The target was an HTH-type transcriptional regulator protein from unclassified Caudoviricetes, or possibly one domain of it.

Target sequence: MQMMVRKAGKGGSLVNRNRSVDERLGARLRELRKARKITLIQTAETLDISYQMVQKYEKGANRMAVSTLIDICKMLNCDPREFLDEHLMND

Starting minibinder sequence: SNAFEALGMTPEGVYRLLRERPGDEGVYRRIVRKFLSNEKSRKIALEALRTPPMSVSRFFEILYHVAKASGDEKAAEAIAEHAEAVDELEQ

Predicted starting complex, target first:
Amino acid sequence: MQMMVRKAGKGGSLVNRNRSVDERLGARLRELRKARKITLIQTAETLDISYQMVQKYEKGANRMAVSTLIDICKMLNCDPREFLDEHLMND
Amino acid sequence: SNAFEALGMTPEGVYRLLRERPGDEGVYRRIVRKFLSNEKSRKIALEALRTPPMSVSRFFEILYHVAKASGDEKAAEAIAEHAEAVDELEQ
């Protein structure tokens, strides 16, 4: 006898959670900057924002403007496509 | 209690002190003296801390700015690295 695990998932998934993309972008920022050994404070200095604001971005509490994303990619010395990889685009 | 003293100024110890004793001048003096090497910088930091910061993040931001303003790049780097380790504990 096999146990069937059912998930009552709706198509479209997280449409009604307006922070899900912001949270994933924040997690990606944290992942990539840590891989490059860039600290929160160094990130804040480079982006000319408060340390607390960087923490908010990483948690998805503040929405990233496209200009902010571009500045992040310049700091990380990475292609925006690396930042917006397949994992971020999938649920 | 003895574990607390044995930890000294490790990221865990600093985080715990700041969380458990917000606004404690003795705690602030201990941490400021660990990270800032000259008395002028220490006085500046302690004066700013008379208005207790609302978060551990803000505490480290204050110390970082004082170190940078004094040109003490080694202190600034140590503060940034310690703050990063403390942020990891919050995750």

Nothing reported here was measured; the structures and the effects on binding were all computed predictions.

The first variant carried p.Ile44Thr, in helix 4 of the binder, where the isoleucine had no lasting contact with the target. Predicted binding was essentially unchanged, and the starting design remained the current lead. The smaller, more polar threonine did not engage the target either, and the loss of a contact between binder Gln91 and target Arg30 had no evident cost.

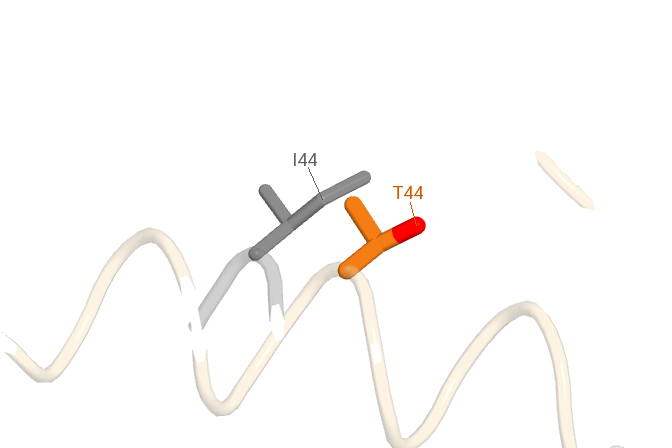
The site of p.Ile44Thr, with the old side chain in gray and the new in orange; target residues, blue in the close-ups, are too distant to appear here. Dashes in these pictures mark polar contacts in a single prediction; the text goes by what most predictions agree on, which may be fewer bonds.

In helix 6, p.Glu88Phe replaced a glutamate that formed salt bridges with target Arg30 and Lys34. The variant scored below the current lead. It could not be placed reliably on the target, probably because an uncharged aromatic ring could not replace the carboxylate's attraction to these basic residues.

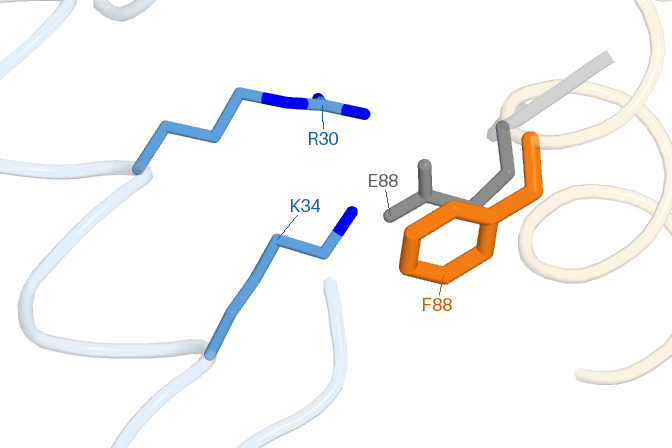
The mutation p.Glu88Phe beside target Arg30 and Lys34.

The next variant combined p.Glu61Tyr with p.Glu88Gln. Binder Glu61, in helix 5, lay against target Tyr51 and hydrogen-bonded to its backbone, while binder Glu88 paired with target Arg30 and Lys34. Predicted binding was reduced, and the model gave no dependable arrangement of the complex. Glutamine kept roughly the shape of glutamate without its charge, and tyrosine may have disrupted the backbone hydrogen bond, but the two effects could not be separated.

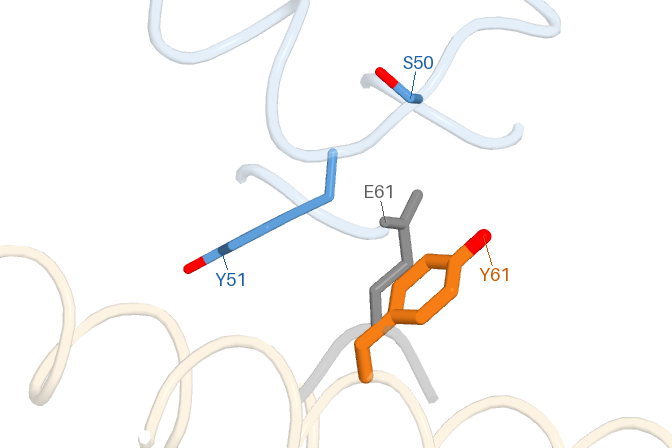
The mutation p.Glu61Tyr with target Ser50 and Tyr51.

Binder Glu84, in helix 6, formed salt bridges with target Arg33 and Lys34, rested against Thr39 and hydrogen-bonded to the backbone of Leu40. Reversing its charge with p.Glu84Lys was predicted to be damaging. The binding geometry became uncertain, plausibly because lysine would repel the basic side chains and could not accept a hydrogen bond from a backbone amide.

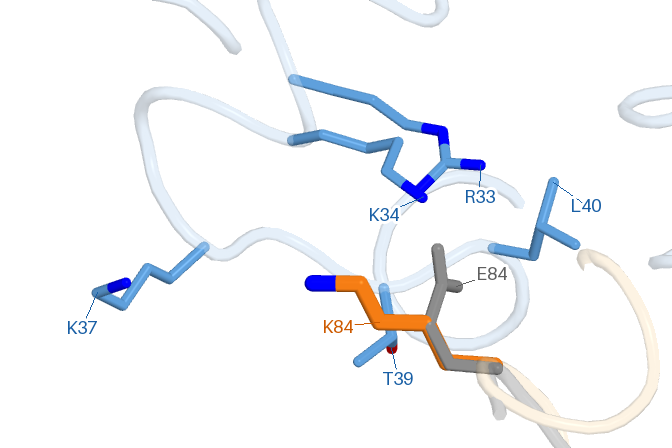
The mutation p.Glu84Lys, overlaid on the earlier design's pose, with target Arg33, Lys34, Lys37, Thr39 and Leu40.

The mutation p.Ala67Met lengthened a helix 5 side chain that made no persistent contact with the target. It was predicted to be tolerated, scoring about level with the current lead, and was not kept. Despite its greater reach, methionine found no stable partner on the target, which probably explained the neutral result.

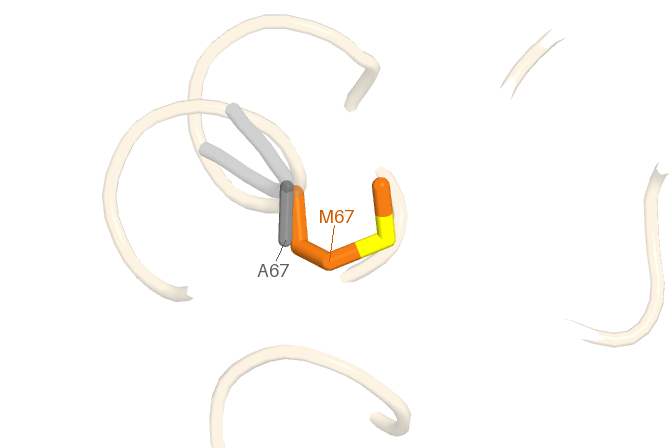
The site of p.Ala67Met, with no target residue near enough to be drawn.

In the same helix, p.Tyr64Gln replaced a tyrosine that leaned on target Ile41 and hydrogen-bonded to target Glu45. The modelled interface deteriorated, leaving the binder's position poorly defined. Glutamine can donate hydrogen bonds, but it presumably lacked the broad, rigid ring needed to cover the isoleucine while holding a donor near the glutamate.

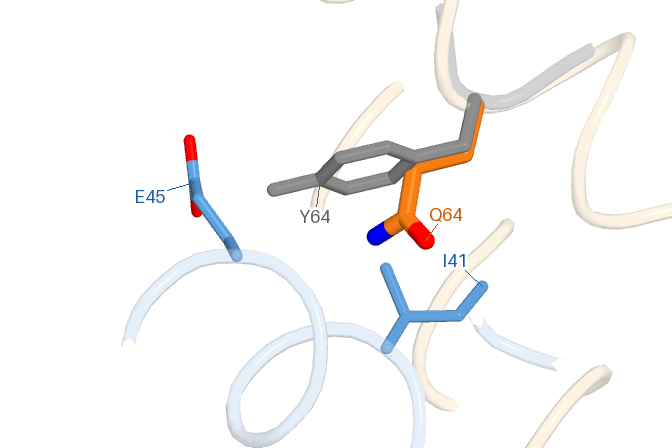
The mutation p.Tyr64Gln, overlaid on the earlier design's pose, with target Ile41 and Glu45.

Also in helix 5, p.Ser57His replaced a serine that touched target Tyr51 and hydrogen-bonded to target Gln55. Predicted binding was improved, and this variant became the current lead. Histidine preserved the hydrogen bond while packing against target Tyr51, Gln52 and Gln55. Its compact polar ring appeared to suit this aromatic and amide-rich surface, filling more space without giving up hydrogen bonding.

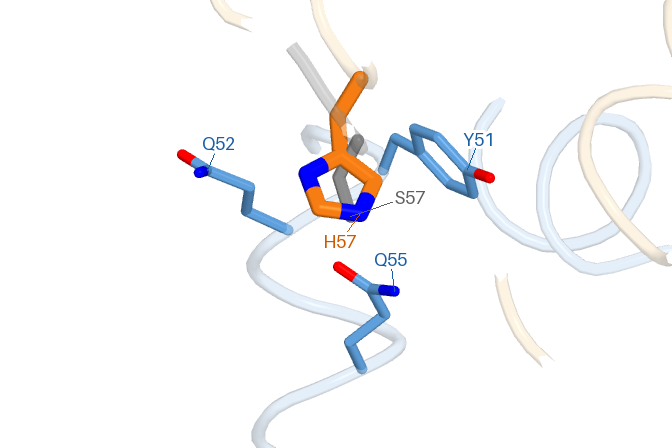
The mutation p.Ser57His with target Tyr51, Gln52 and Gln55.

On that background, p.Tyr64Arg was paired with p.Ala83Glu. Binder Tyr64 lay against target Ile41 and Glu45 and hydrogen-bonded to the latter, and binder Ala83, in helix 6, also touched Ile41. The variant scored far below the current lead, and no trustworthy binding mode emerged. Surrounding a hydrophobic target residue with charged groups was a likely cause, although neither mutation was tested alone.

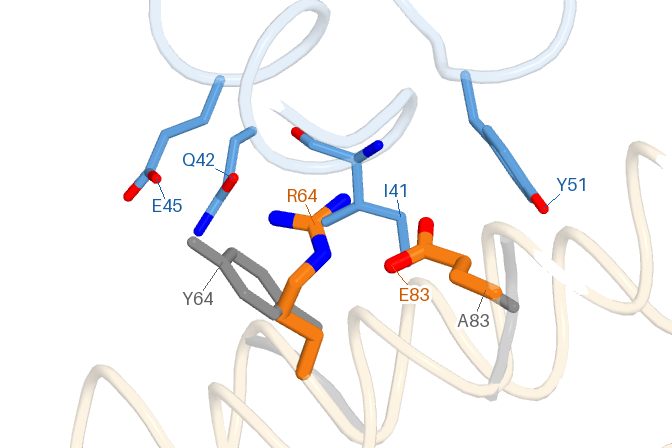
The mutations p.Tyr64Arg and p.Ala83Glu, overlaid on the earlier design's pose, with target Ile41, Gln42, Glu45 and Tyr51.

With p.Ala83Leu, the alanine touching target Ile41 gave way to a larger hydrophobic residue. Predicted binding was reduced. Leucine contacted target Ile41 and Tyr51, with a backbone hydrogen bond to the latter. Elsewhere, binder His57 no longer packed against target Gln55, and binder Glu61 exchanged its hydrogen bond to the backbone of target Tyr51 for one to Gln52. The shape of leucine may therefore have been accommodated only at the expense of neighbouring interactions.

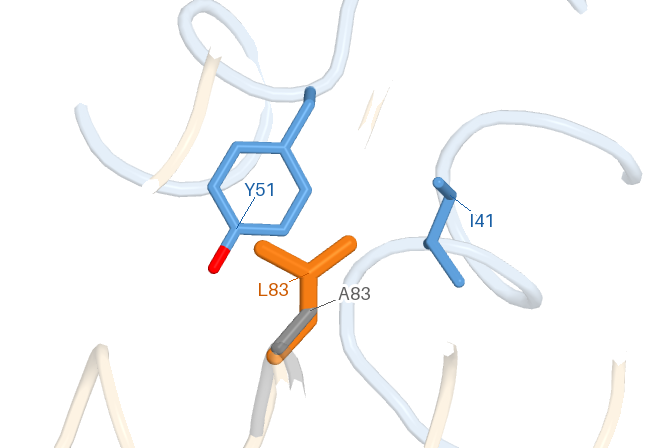
The mutation p.Ala83Leu with target Ile41 and Tyr51.

The mutation p.Glu88Lys reversed the charge of the binder glutamate that bridged target Arg30 and Lys34. It was predicted to be severely damaging, and the complex could not be modelled with confidence. Lysine presumably turned attraction into repulsion, consistent with the milder penalty seen when phenylalanine merely removed the charge.

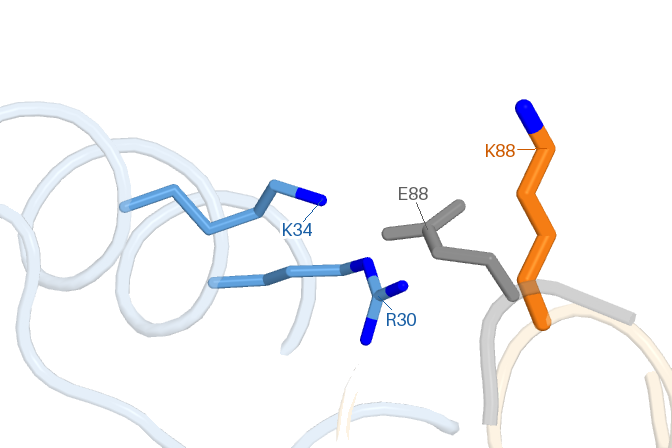
The mutation p.Glu88Lys beside target Arg30 and Lys34.

Binder Lys68, in helix 5, had formed a salt bridge with target Glu45 in the starting design but only grazed it in the current lead. The variant carrying p.Lys68Glu scored below the current lead. The new carboxylate sat close to that of Glu45, suggesting that even a marginal contact position could impose a cost through repulsion.

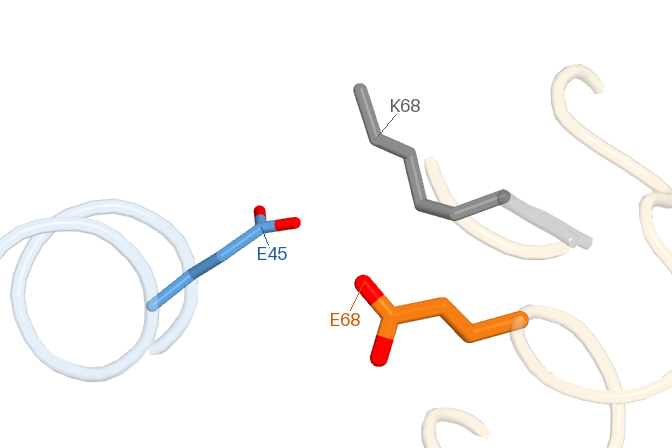
The mutation p.Lys68Glu beside target Glu45.

Next, p.Ala83Ile placed a β-branched side chain where the binder's alanine touched target Ile41. The modelled interface improved, and the variant, now holding both His57 and Ile83, became the current lead. Isoleucine packed against target Leu40, Ile41 and Tyr51, while binder His57 lost its contacts with target Gln55 and hydrogen-bonded to Tyr51 instead. Given the result with leucine, shape seemed to matter beyond hydrophobicity: branching near the backbone may have fitted this patch better and brought Leu40 within reach.

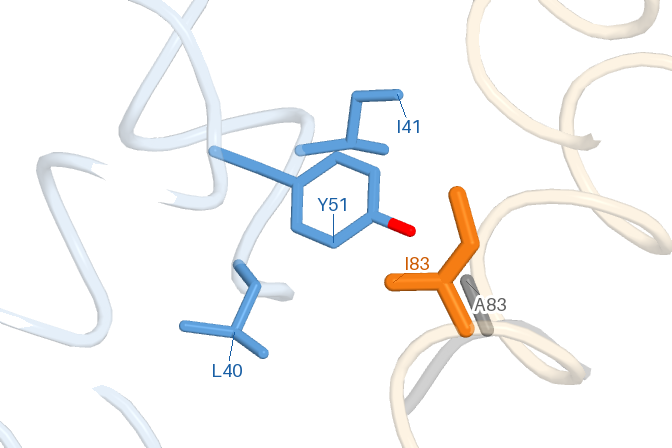
The mutation p.Ala83Ile with target Leu40, Ile41 and Tyr51.

Binder His57, now hydrogen-bonded to target Tyr51 and lying against both Tyr51 and Gln52, was changed by p.His57Phe. Predicted binding was greatly reduced. Phenylalanine still packed against Tyr51, and both it and binder Arg58 made backbone hydrogen bonds to that residue, but the Gln52 contact disappeared. An aromatic ring alone was apparently insufficient, which pointed to a role for histidine's ring nitrogens or smaller size.

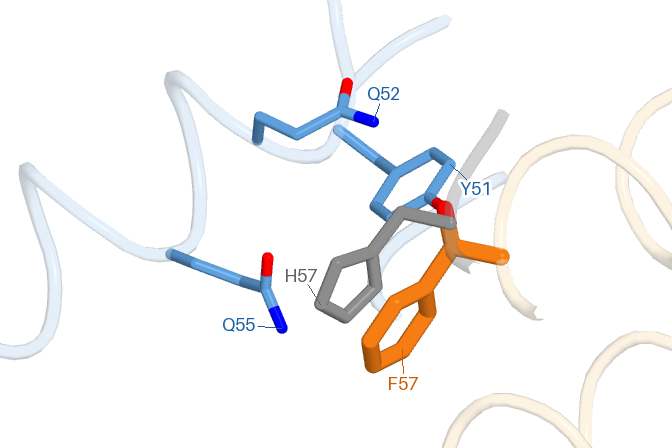
The mutation p.His57Phe with target Tyr51, Gln52 and Gln55.

The mutation p.His57Arg exchanged the same histidine, with its contacts to target Tyr51 and Gln52, for a long cationic residue. This variant scored far below the current lead and had no well-defined placement on the target. Hydrogen-bonding capacity alone thus seemed insufficient too, and arginine's length or charge may have been a poor match for the site.

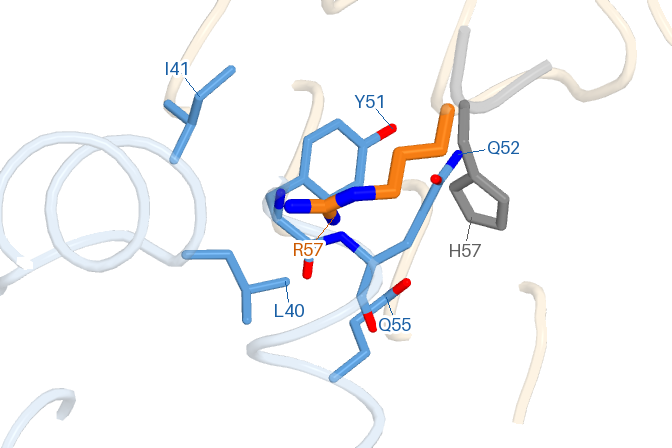
The mutation p.His57Arg, overlaid on the earlier design's pose, with target Leu40, Ile41, Tyr51, Gln52 and Gln55.

Another variant joined p.Tyr64His to p.Asp87Leu. Binder Tyr64 covered target Ile41 and hydrogen-bonded to Glu45. Binder Asp87, in helix 6, formed a salt bridge with target Arg30, touched Leu40 and hydrogen-bonded to Gln55, although it lay near the like charge of target Glu58. The modelled interface deteriorated sharply, and the new contacts could not be assigned reliably. Leucine would have forfeited the aspartate's polar interactions, and histidine may have been too short to stand in for tyrosine, but the share of each mutation remained unknown.

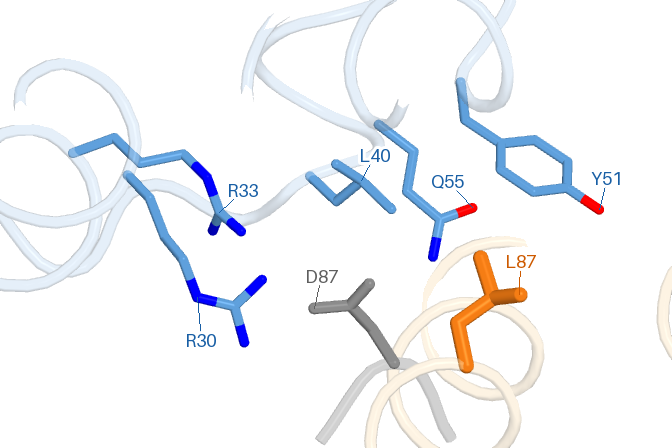
The mutation p.Asp87Leu with target Arg30, Arg33, Leu40, Tyr51 and Gln55.

The mutations p.Ser37Pro and p.Arg58Asn were introduced together. Binder Ser37 lay in a loop without sustained target contact, and binder Arg58, in helix 5, only brushed target Gln52. The pair was predicted to be advantageous and was carried forward. Neither new residue engaged the target steadily, but binder His57 moved its hydrogen bond from target Tyr51 back to Gln55, and binder Glu61 gained contact with target Ser50. These shifts did not clearly explain the gain. Proline may have stiffened the loop, or asparagine may have let its neighbours settle, and neither could be credited separately.

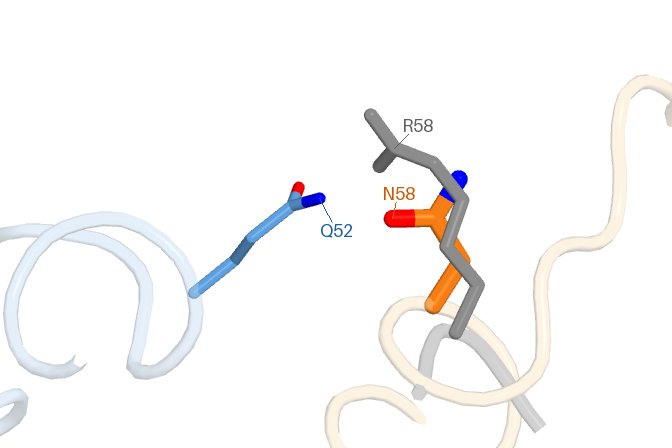
The mutation p.Arg58Asn beside target Gln52.

This variant was the best design overall, carrying p.Ser37Pro, p.Ser57His, p.Arg58Asn and p.Ala83Ile. It scored far above the starting design, and its interface was predicted with confidence.

Final sequence: SNAFEALGMTPEGVYRLLRERPGDEGVYRRIVRKFLPNEKSRKIALEALRTPPMSVHNFFEILYHVAKASGDEKAAEAIAEHIEAVDELEQ

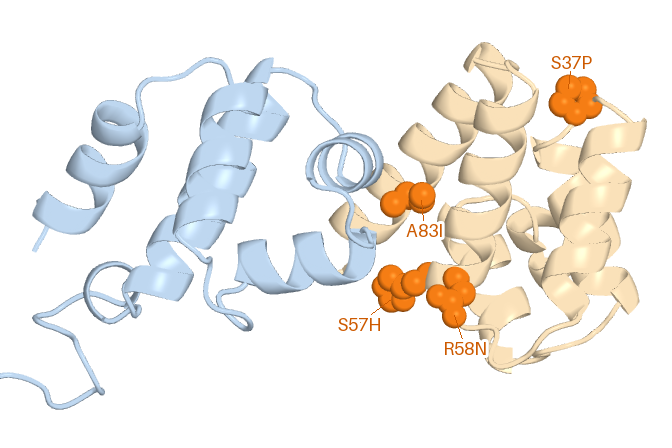
The whole final complex, with the target in pale blue, the binder in pale orange and the side chains that differ from the start as orange spheres.

Taken together, the predictions favored a binder that met this target through helices 5 and 6, with acidic residues facing its basic patch. Binder Glu84 and Glu88 needed carboxylates to pair with target Arg30, Arg33 and Lys34, and binder Asp87 belonged to the same network, although it was never changed alone. Beside them, binder position 83 was best served by isoleucine, rather than alanine or leucine, against target Leu40, Ile41 and Tyr51. In helix 5, the models favored a compact polar ring, histidine, at position 57 against target Tyr51, Gln52 and Gln55, and tyrosine at position 64 to span target Ile41 and Glu45. Binder Glu61 supplied a hydrogen bond to the backbone of target Tyr51, though its importance was not isolated.

The predictions argued against lysine at binder positions 84 and 88, loss of the charge at 88, glutamate at 68 near target Glu45, replacement of Tyr64, and phenylalanine or arginine at 57. The single mutations at positions 44 and 67, which made no steady target contact, had little effect. The favored design kept the complementary charges at the basic patch and added packing with side chains matched to the target in both shape and polarity.